User: A histidine on a helix sits at the centre of this site on a DUF2535 family protein from Bacillaceae. What suits it and its neighbours?

The target is: MLTKTIEFKSKYGRKVKISEVPVLKKDSPLYLRVNLRLHQFITKVMNHNEPKTIFSFREHLKRTTKWSEYEEIYQSEELKNNA

The starting antibody Fv is: VH: EVQLQQSGPELVQPGASVKISCKTSGYSFTNLLYHWVKQSHGKSLEWIGGISLLLDFLSYKQSFKDKATLTVDKSSSTAYMELNSLTSEDSAVYYCATLFLSYWGQGTLVTVSA VL: DILLTQSPAILSVSPGERVSFSCRASQSVGYQLHWFQQRINGSPRLLIEYATTLQSGIPSRFSGSGSGTDFTLTINSVESEDIADYYCQQDDNLPLTFGSGTKLEIK

Modelled complex:
Amino acid sequence: MLTKTIEFKSKYGRKVKISEVPVLKKDSPLYLRVNLRLHQFITKVMNHNEPKTIFSFREHLKRTTKWSEYEEIYQSEELKNNA
Amino acid sequence: EVQLQQSGPELVQPGASVKISCKTSGYSFTNLLYHWVKQSHGKSLEWIGGISLLLDFLSYKQSFKDKATLTVDKSSSTAYMELNSLTSEDSAVYYCATLFLSYWGQGTLVTVSA
Amino acid sequence: DILLTQSPAILSVSPGERVSFSCRASQSVGYQLHWFQQRINGSPRLLIEYATTLQSGIPSRFSGSGSGTDFTLTINSVESEDIADYYCQQDDNLPLTFGSGTKLEIK
Repeated sequence: MLTKTIEFKSKYGRKVKISEVPVLKKDSPLYLRVNLRLHQFITKVMNHNEPKTIFSFREHLKRTTKWSEYEEIYQSEELKNNA
Repeated sequence: EVQLQQSGPELVQPGASVKISCKTSGYSFTNLLYHWVKQSHGKSLEWIGGISLLLDFLSYKQSFKDKATLTVDKSSSTAYMELNSLTSEDSAVYYCATLFLSYWGQGTLVTVSA
Repeated sequence: DILLTQSPAILSVSPGERVSFSCRASQSVGYQLHWFQQRINGSPRLLIEYATTLQSGIPSRFSGSGSGTDFTLTINSVESEDIADYYCQQDDNLPLTFGSGTKLEIK
């Protein structure tokens, strides 16, 4: 699975990055749910006031959701391509 | 402080279209994520859809797919919703909201006259 | 679509009383349940996010509890300014859905 990094300024002016964002086709069954989760995470990162500037979306999903629903997104195709 | 300013009330005839604007100010990342919500008189809130250019995100509730069109002008931090083929069932207050429903516009009353 | 059922439709209480609003989801939403207040002629106002987290600027008399399918908003001592409609809303899955609301009246 291909991933990307999203970069933006928080409301405190810090340049922040969200890494490991999956690149999904619009007809993927998880497209809408993943984008909903990402939207929620961006809102939290937007409002943070801490020195940390890089945030993993993968780790966010692991911590805050039923990971078994999402883990397949991150499996395999990157592993195959890197093997 | 984040403010969402919506365009003013609309009185339109059946079959017409209306385009509602939602301008965001007071936030350094003000055009991120917009949601639109319908509230018919004295009734519950109904999510229409959401749009974010940053996320390449556009989604509609199925019942609004052929009714509403969401767009964003990033340079002006303004979101738009166009409602087409209006009927009396479309008469409602329409809200825009951002940052996952944390900030709401003042609402835009749309009245479709008989 | 995830159906949110709020009960009762109307709560009528005296100032200073404790009141609880119920919201039940048709399937588990984990903690992805949020509470809004809407005063007459006003826009919705976020009170509680993620079931229990009180928003900045919201009085401490408001609290939220629950997870999964059963959620409660509580006002521990109702004030006259609390006259409003109260809605629960889930964002665990699209479409986003709201409950039908509970109207709070003060006697």

Expert: That histidine, His39, lies between Arg37 and a nonpolar patch including Ile42 and Met46. Numbering is sequential along each chain; binder residues are marked VH or VL, and unmarked residues are the target's. All structures and outcomes here are computed, without experimental confirmation.

User: What about VH S28I with VH L55M? VH Ser28 has no steady contact, while VH Leu55 rests against Leu38, His39 and Ile42.

Expert: The pair is predicted to be harmless but no better, so the start remains the working design. VH Ile28 stays clear of the target, and VH Met55 keeps leucine's partners, plausibly being similarly nonpolar.

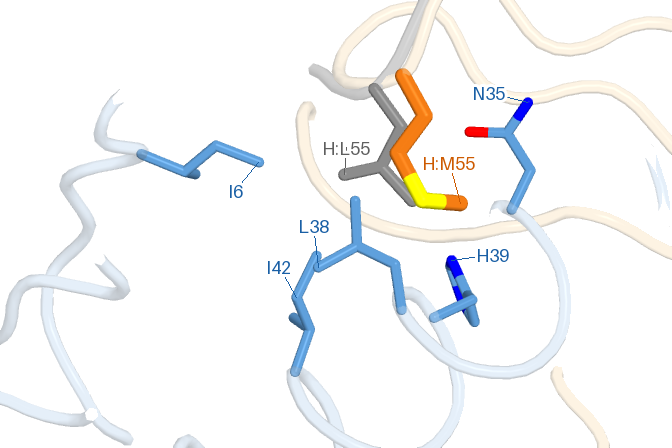
VH L55M near Leu38, His39 and Ile42, with the old side chain gray, the new orange and target residues blue. Dashes in these pictures mark polar contacts in a single prediction; the text goes by what most predictions agree on, which may be fewer bonds.

User: VL Leu94, in CDR-L3, touches Leu32 and Leu36. How does VL L94I fare?

Expert: It is predicted to be harmless, and is not kept. Isoleucine meets only Leu32, so the Leu36 contact seems dispensable here.

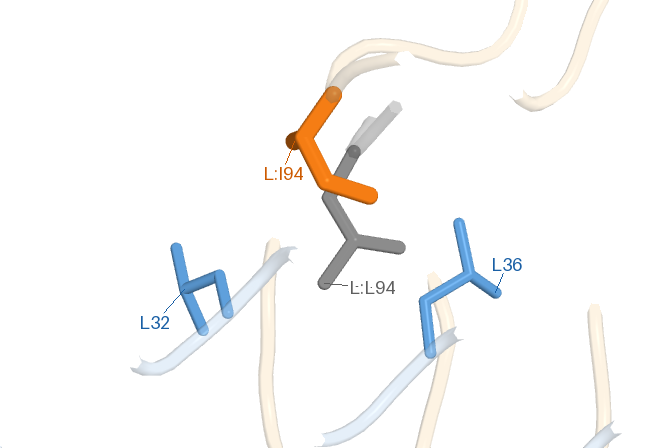
VL L94I beside Leu32 and Leu36.

User: And VH F57Q, where the CDR-H2 ring lies against Asn35?

Expert: This too is predicted to be harmless, leaving the working design unchanged. Glutamine touches Tyr31 and hydrogen-bonds to Asn35, perhaps compensating for the ring.

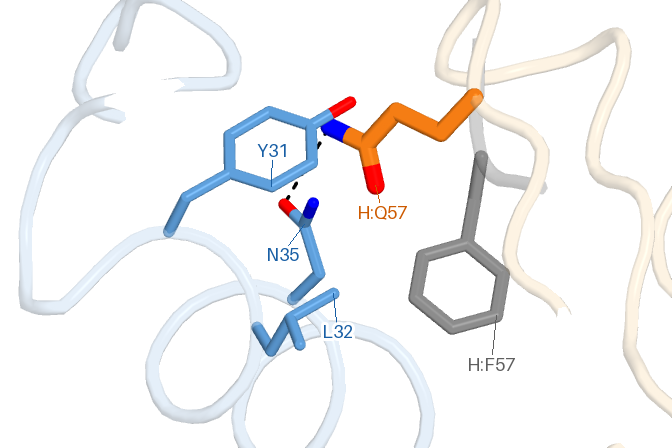
VH F57Q with Tyr31, Leu32 and Asn35.

User: Suppose VH F57L replaces that ring, alongside VH S102E at a CDR-H3 serine with no steady contact.

Expert: Together they are predicted to be helpful, and both enter the working design. VH Leu57 contacts Tyr31, Asn35 and His39, while VH Glu102 hydrogen-bonds to Asn47, probably thanks to its longer reach. Either substitution could be responsible.

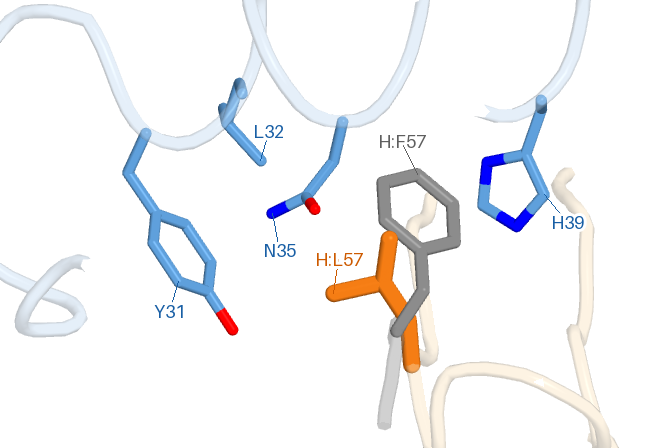
VH F57L among Tyr31, Leu32, Asn35 and His39.

User: VH Leu33 touches His39, and VH Leu57 touches Tyr31, Asn35 and His39. What do VH L33F and VH L57F do?

Expert: This design is predicted to be helpful and becomes the working design. VH Phe33 lies against His39, and the restored VH Phe57 adds Leu32 to leucine's partners. Broad rings may cover the helix better, though their contributions are not separated.

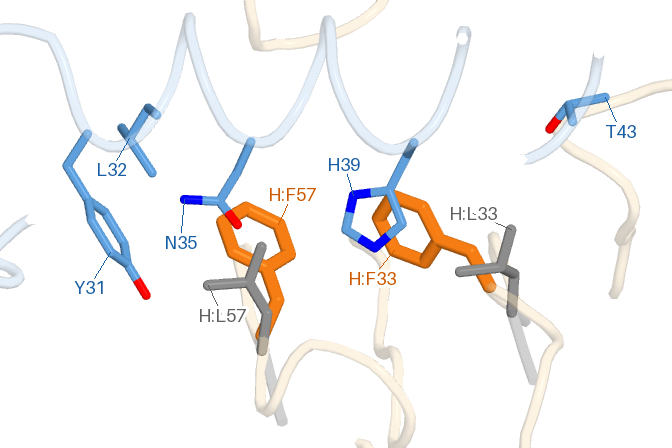
VH L33F and VH L57F with Tyr31, Leu32, Asn35, His39 and Thr43.

User: What of VH S59R with VH L99F? VH Ser59 grazes Leu32, and VH Leu99 meets Met46.

Expert: They are predicted to be harmless, and neither is retained. VH Arg59 leans on Leu32, and VH Phe99 spreads over Lys11, Thr43, Met46 and Asn47. Losses elsewhere, including VH Asn31's hydrogen bond to the Lys9 backbone, may cancel the gains.

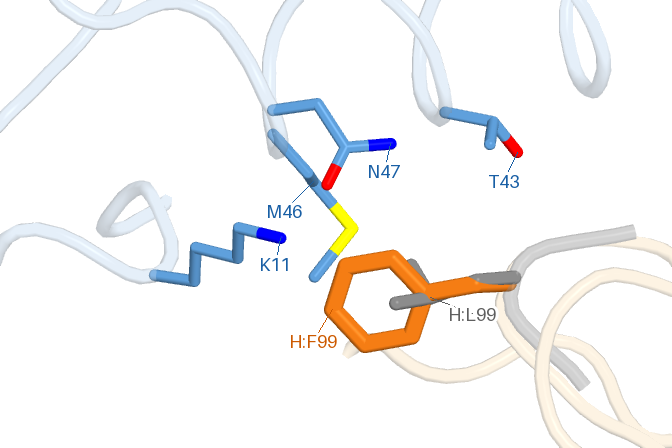
VH L99F amid Lys11, Thr43, Met46 and Asn47.

User: How about VH L55F, at the leucine against Leu38, His39 and Ile42, plus VL N93F, at an asparagine touching Arg33?

Expert: The combination is predicted to be very harmful and is dropped. No reliable pose emerges. A rigid ring might crowd a spot that accepts leucine or methionine, but the VL substitution could equally be at fault.

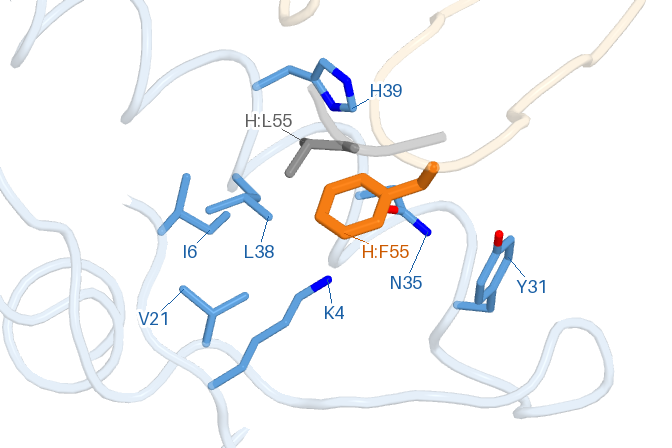
VH L55F with nearby residues including Ile6, Leu38 and His39.

User: VL Tyr50 contacts Lys44, and VL Asp92 forms a salt bridge with Arg37. What follows from VL Y50K and VL D92A?

Expert: They are predicted to be strongly harmful, so the working design stands. The binder's placement becomes uncertain. Lysine could repel Lys44, and alanine cannot pair with Arg37's charge.

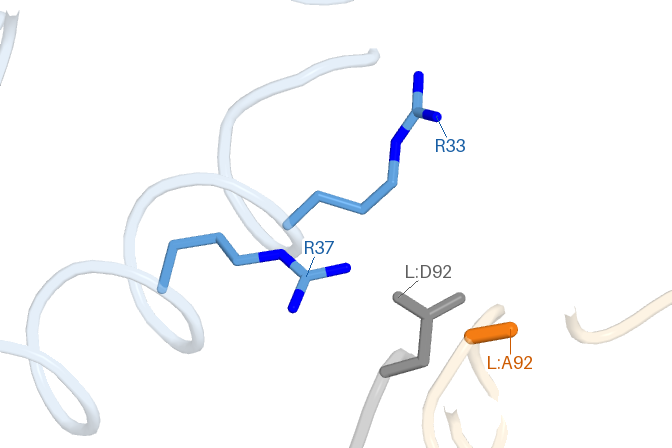
VL D92A near Arg33 and Arg37.

User: And VH D56N with VH F57L? VH Asp56 brushes Tyr31, while VH Phe57 covers Tyr31, Leu32, Asn35 and His39.

Expert: This pair is predicted to be harmful and is set aside. VH Asn56 has no steady partner, VH Leu57 keeps only Tyr31 and Asn35, and CDR-H1 loses its hydrogen bonds to Lys9. Reduced coverage may matter, but leucine appeared in an earlier improvement, and the lost charge is another candidate.

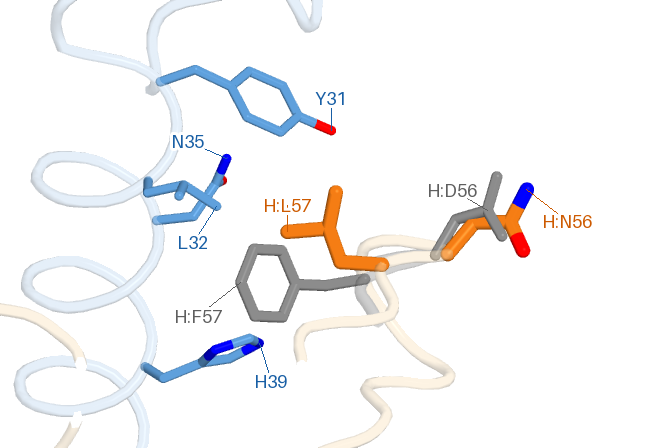
VH D56N and VH F57L with Tyr31, Leu32, Asn35 and His39.

User: VH Glu102 hydrogen-bonds to Asn47, and VL Asp92 pairs with Arg37. What happens with VH E102K and VL D92Y?

Expert: The change is predicted to be severely harmful, and both acids stay. VH Lys102 finds no steady contact. VL Tyr92 lies against Arg37 and hydrogen-bonds to it through the backbone, but forms no salt bridge. Losing either acidic interaction could explain the drop.

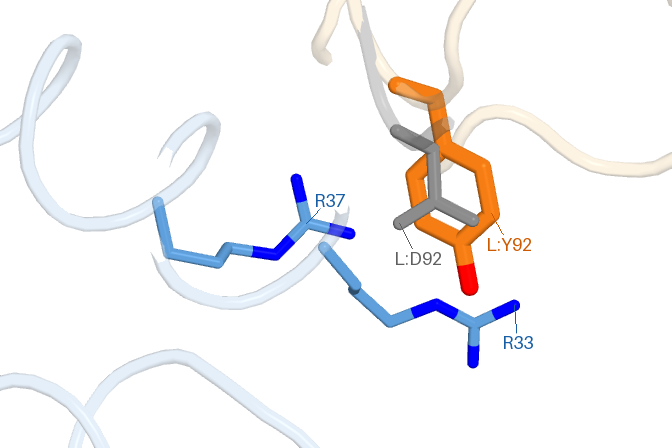
VL D92Y beside Arg33 and Arg37.

User: What if VL D92Q replaces Arg37's partner while VH F57Q replaces the ring over Tyr31, Leu32, Asn35 and His39?

Expert: That is predicted to be very harmful and is discarded. No dependable pose results. VH F57Q was tolerated in the starting design, so suspicion falls on the missing negative charge, although the background now differs.

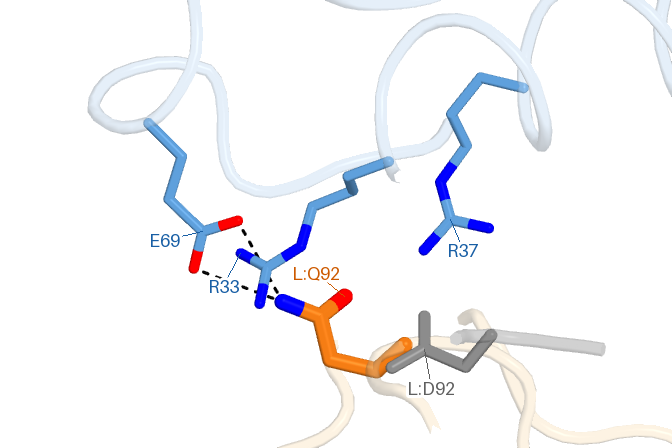
VL D92Q with Arg33, Arg37 and Glu69.

User: In CDR-H3, VH Phe100 touches Leu36, His39 and Gln40. What does VH F100L do?

Expert: This single substitution is predicted to be helpful and joins the working design. Leucine keeps His39 and Gln40 and trades Leu36 for Thr43, while the VH Leu99 backbone gains a hydrogen bond to His39. The smaller side chain probably lets the loop settle against the helix.

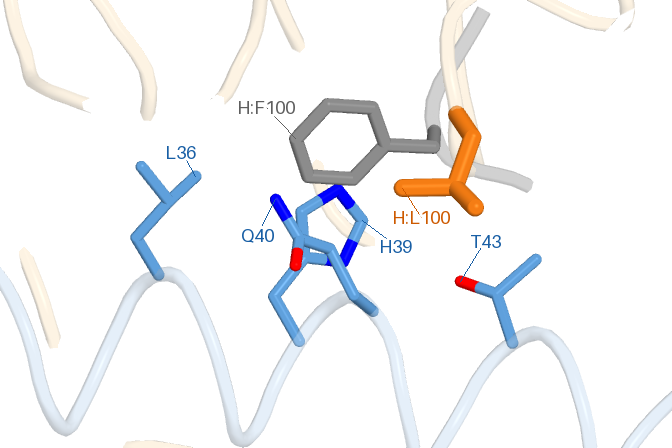
VH F100L among Leu36, His39, Gln40 and Thr43.

User: Neither VH Phe29 nor VH Leu53 steadily touches the target now. What about VH F29L with VH L53T?

Expert: They are predicted to be highly harmful and are left out. Neither replacement makes steady contact, yet VH Asn31 and VH Leu99 lose their hydrogen bonds to Lys9 and His39. The loops may have lost internal support.

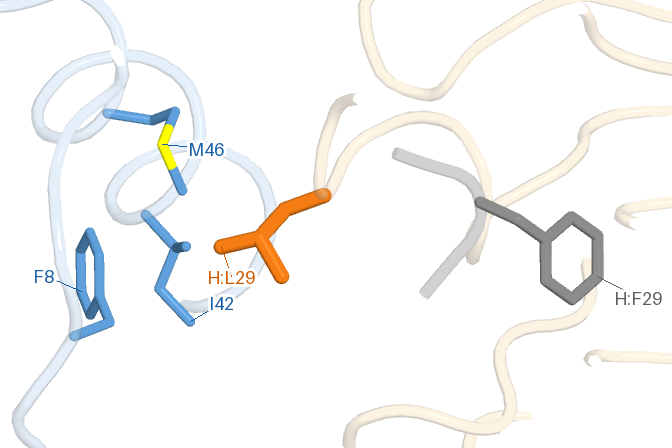
VH F29L with Phe8, Ile42 and Met46, the old binder overlaid on the new pose.

User: And VH F29L alone, at that same noncontacting ring?

Expert: By itself it is predicted to be very harmful, so VH Phe29 stays. Leucine also makes no steady contact, and the interface offers no explanation. The ring may brace CDR-H1 from within.

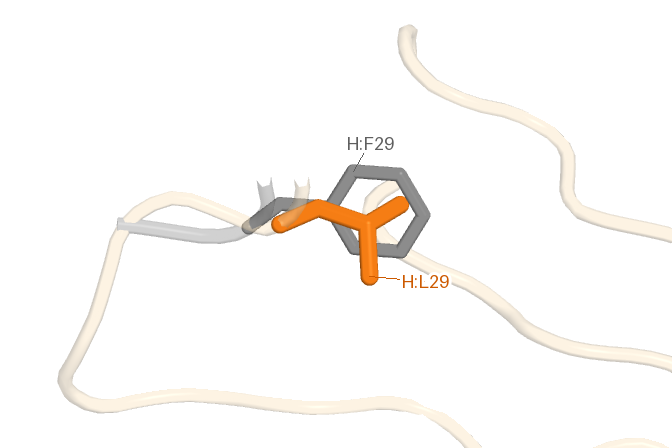
VH F29L, with no target residue close enough to draw.

User: VH Asn31 touches Phe8 and Met46 and hydrogen-bonds to the Lys9 backbone; VH Leu32 has no steady contact. How do VH N31D and VH L32D fare?

Expert: The design is predicted to be markedly harmful and is not adopted. Neither aspartate holds a contact, the pose shifts, and CDR-H2 loses contacts with Ile6, Leu38 and Ile42. Charges probably suit this nonpolar patch poorly, and aspartate lacks asparagine's hydrogen-bond donor.

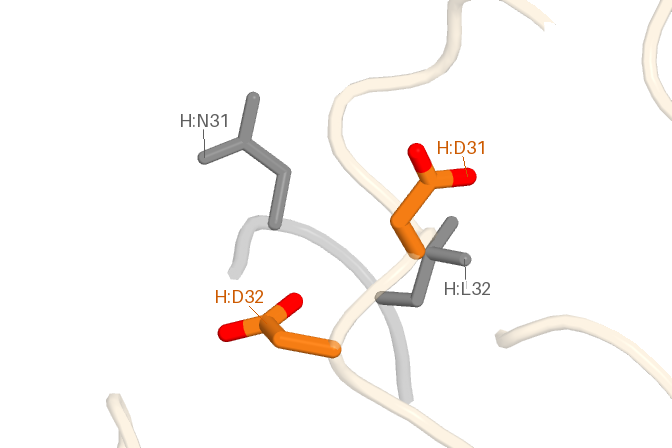
VH N31D and VH L32D, the old binder overlaid on the new pose, with no target residue close enough to draw.

User: VL Gln32 hydrogen-bonds to Arg37 and Gln40, while VL Asn93 skims Arg33 and Leu36. What of VL Q32L with VL N93S?

Expert: These are predicted to be strongly harmful, and the working design is unchanged. VL Leu32 touches Arg37 without hydrogen bonding, and VL Ser93 just grazes Arg33. The lost amide bonds are the likelier cause, though not isolated.

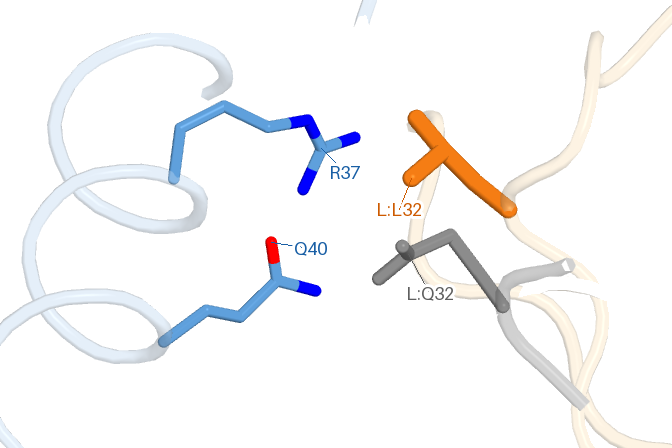
VL Q32L beside Arg37 and Gln40.

User: What about VH F33S, at the ring against His39?

Expert: It is predicted to be harmful, so phenylalanine remains. Serine still touches His39, but VH Leu99 loses its hydrogen bond there and VH Leu100 loses Thr43. The ring's bulk may help position CDR-H3.

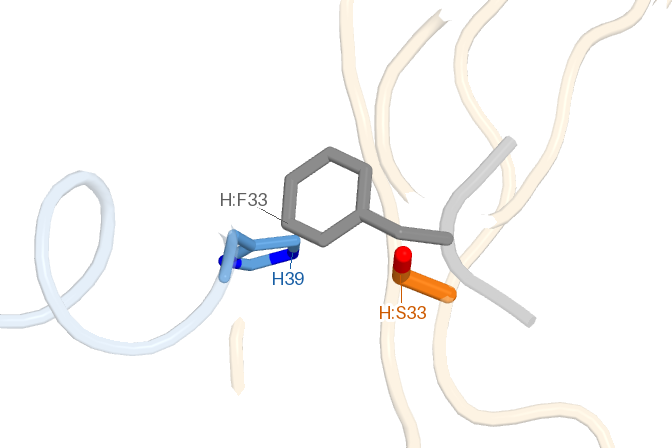
VH F33S next to His39.

User: Which design is best overall, and what does this target want?

Expert: The best carries VH L33F, VH S102E and VH F100L, and is predicted to be far better than the start, with a confidently modelled interface.

Its sequence is: VH: EVQLQQSGPELVQPGASVKISCKTSGYSFTNLFYHWVKQSHGKSLEWIGGISLLLDFLSYKQSFKDKATLTVDKSSSTAYMELNSLTSEDSAVYYCATLLLEYWGQGTLVTVSA VL: DILLTQSPAILSVSPGERVSFSCRASQSVGYQLHWFQQRINGSPRLLIEYATTLQSGIPSRFSGSGSGTDFTLTINSVESEDIADYYCQQDDNLPLTFGSGTKLEIK

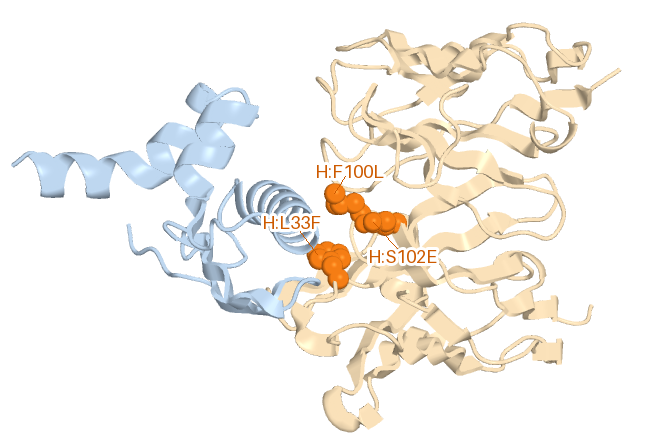
The final complex, target pale blue and binder pale orange, with side chains differing from the start as orange spheres.

Expert: The predictions favor surrounding His39 with phenylalanine at VH 33, leucine at VH 100, and leucine or methionine at VH 55, which also covers Leu38 and Ile42. VH 57 and VL 94 appear more permissive.

Around Arg37 and Gln40 they favor an acid at VL 92 and a hydrogen-bonding amide at VL 32, and near Phe8 and Lys9, asparagine at VH 31. Glutamate at VH 102 may help too. These preferences rest on paired substitutions and are less certain.

They argue against shrinking VH Phe29 or VH Phe33 and, more tentatively, against removing VL Asp92's charge, putting acids at VH 31 and 32, or adding rings at VH 55 and VL 93.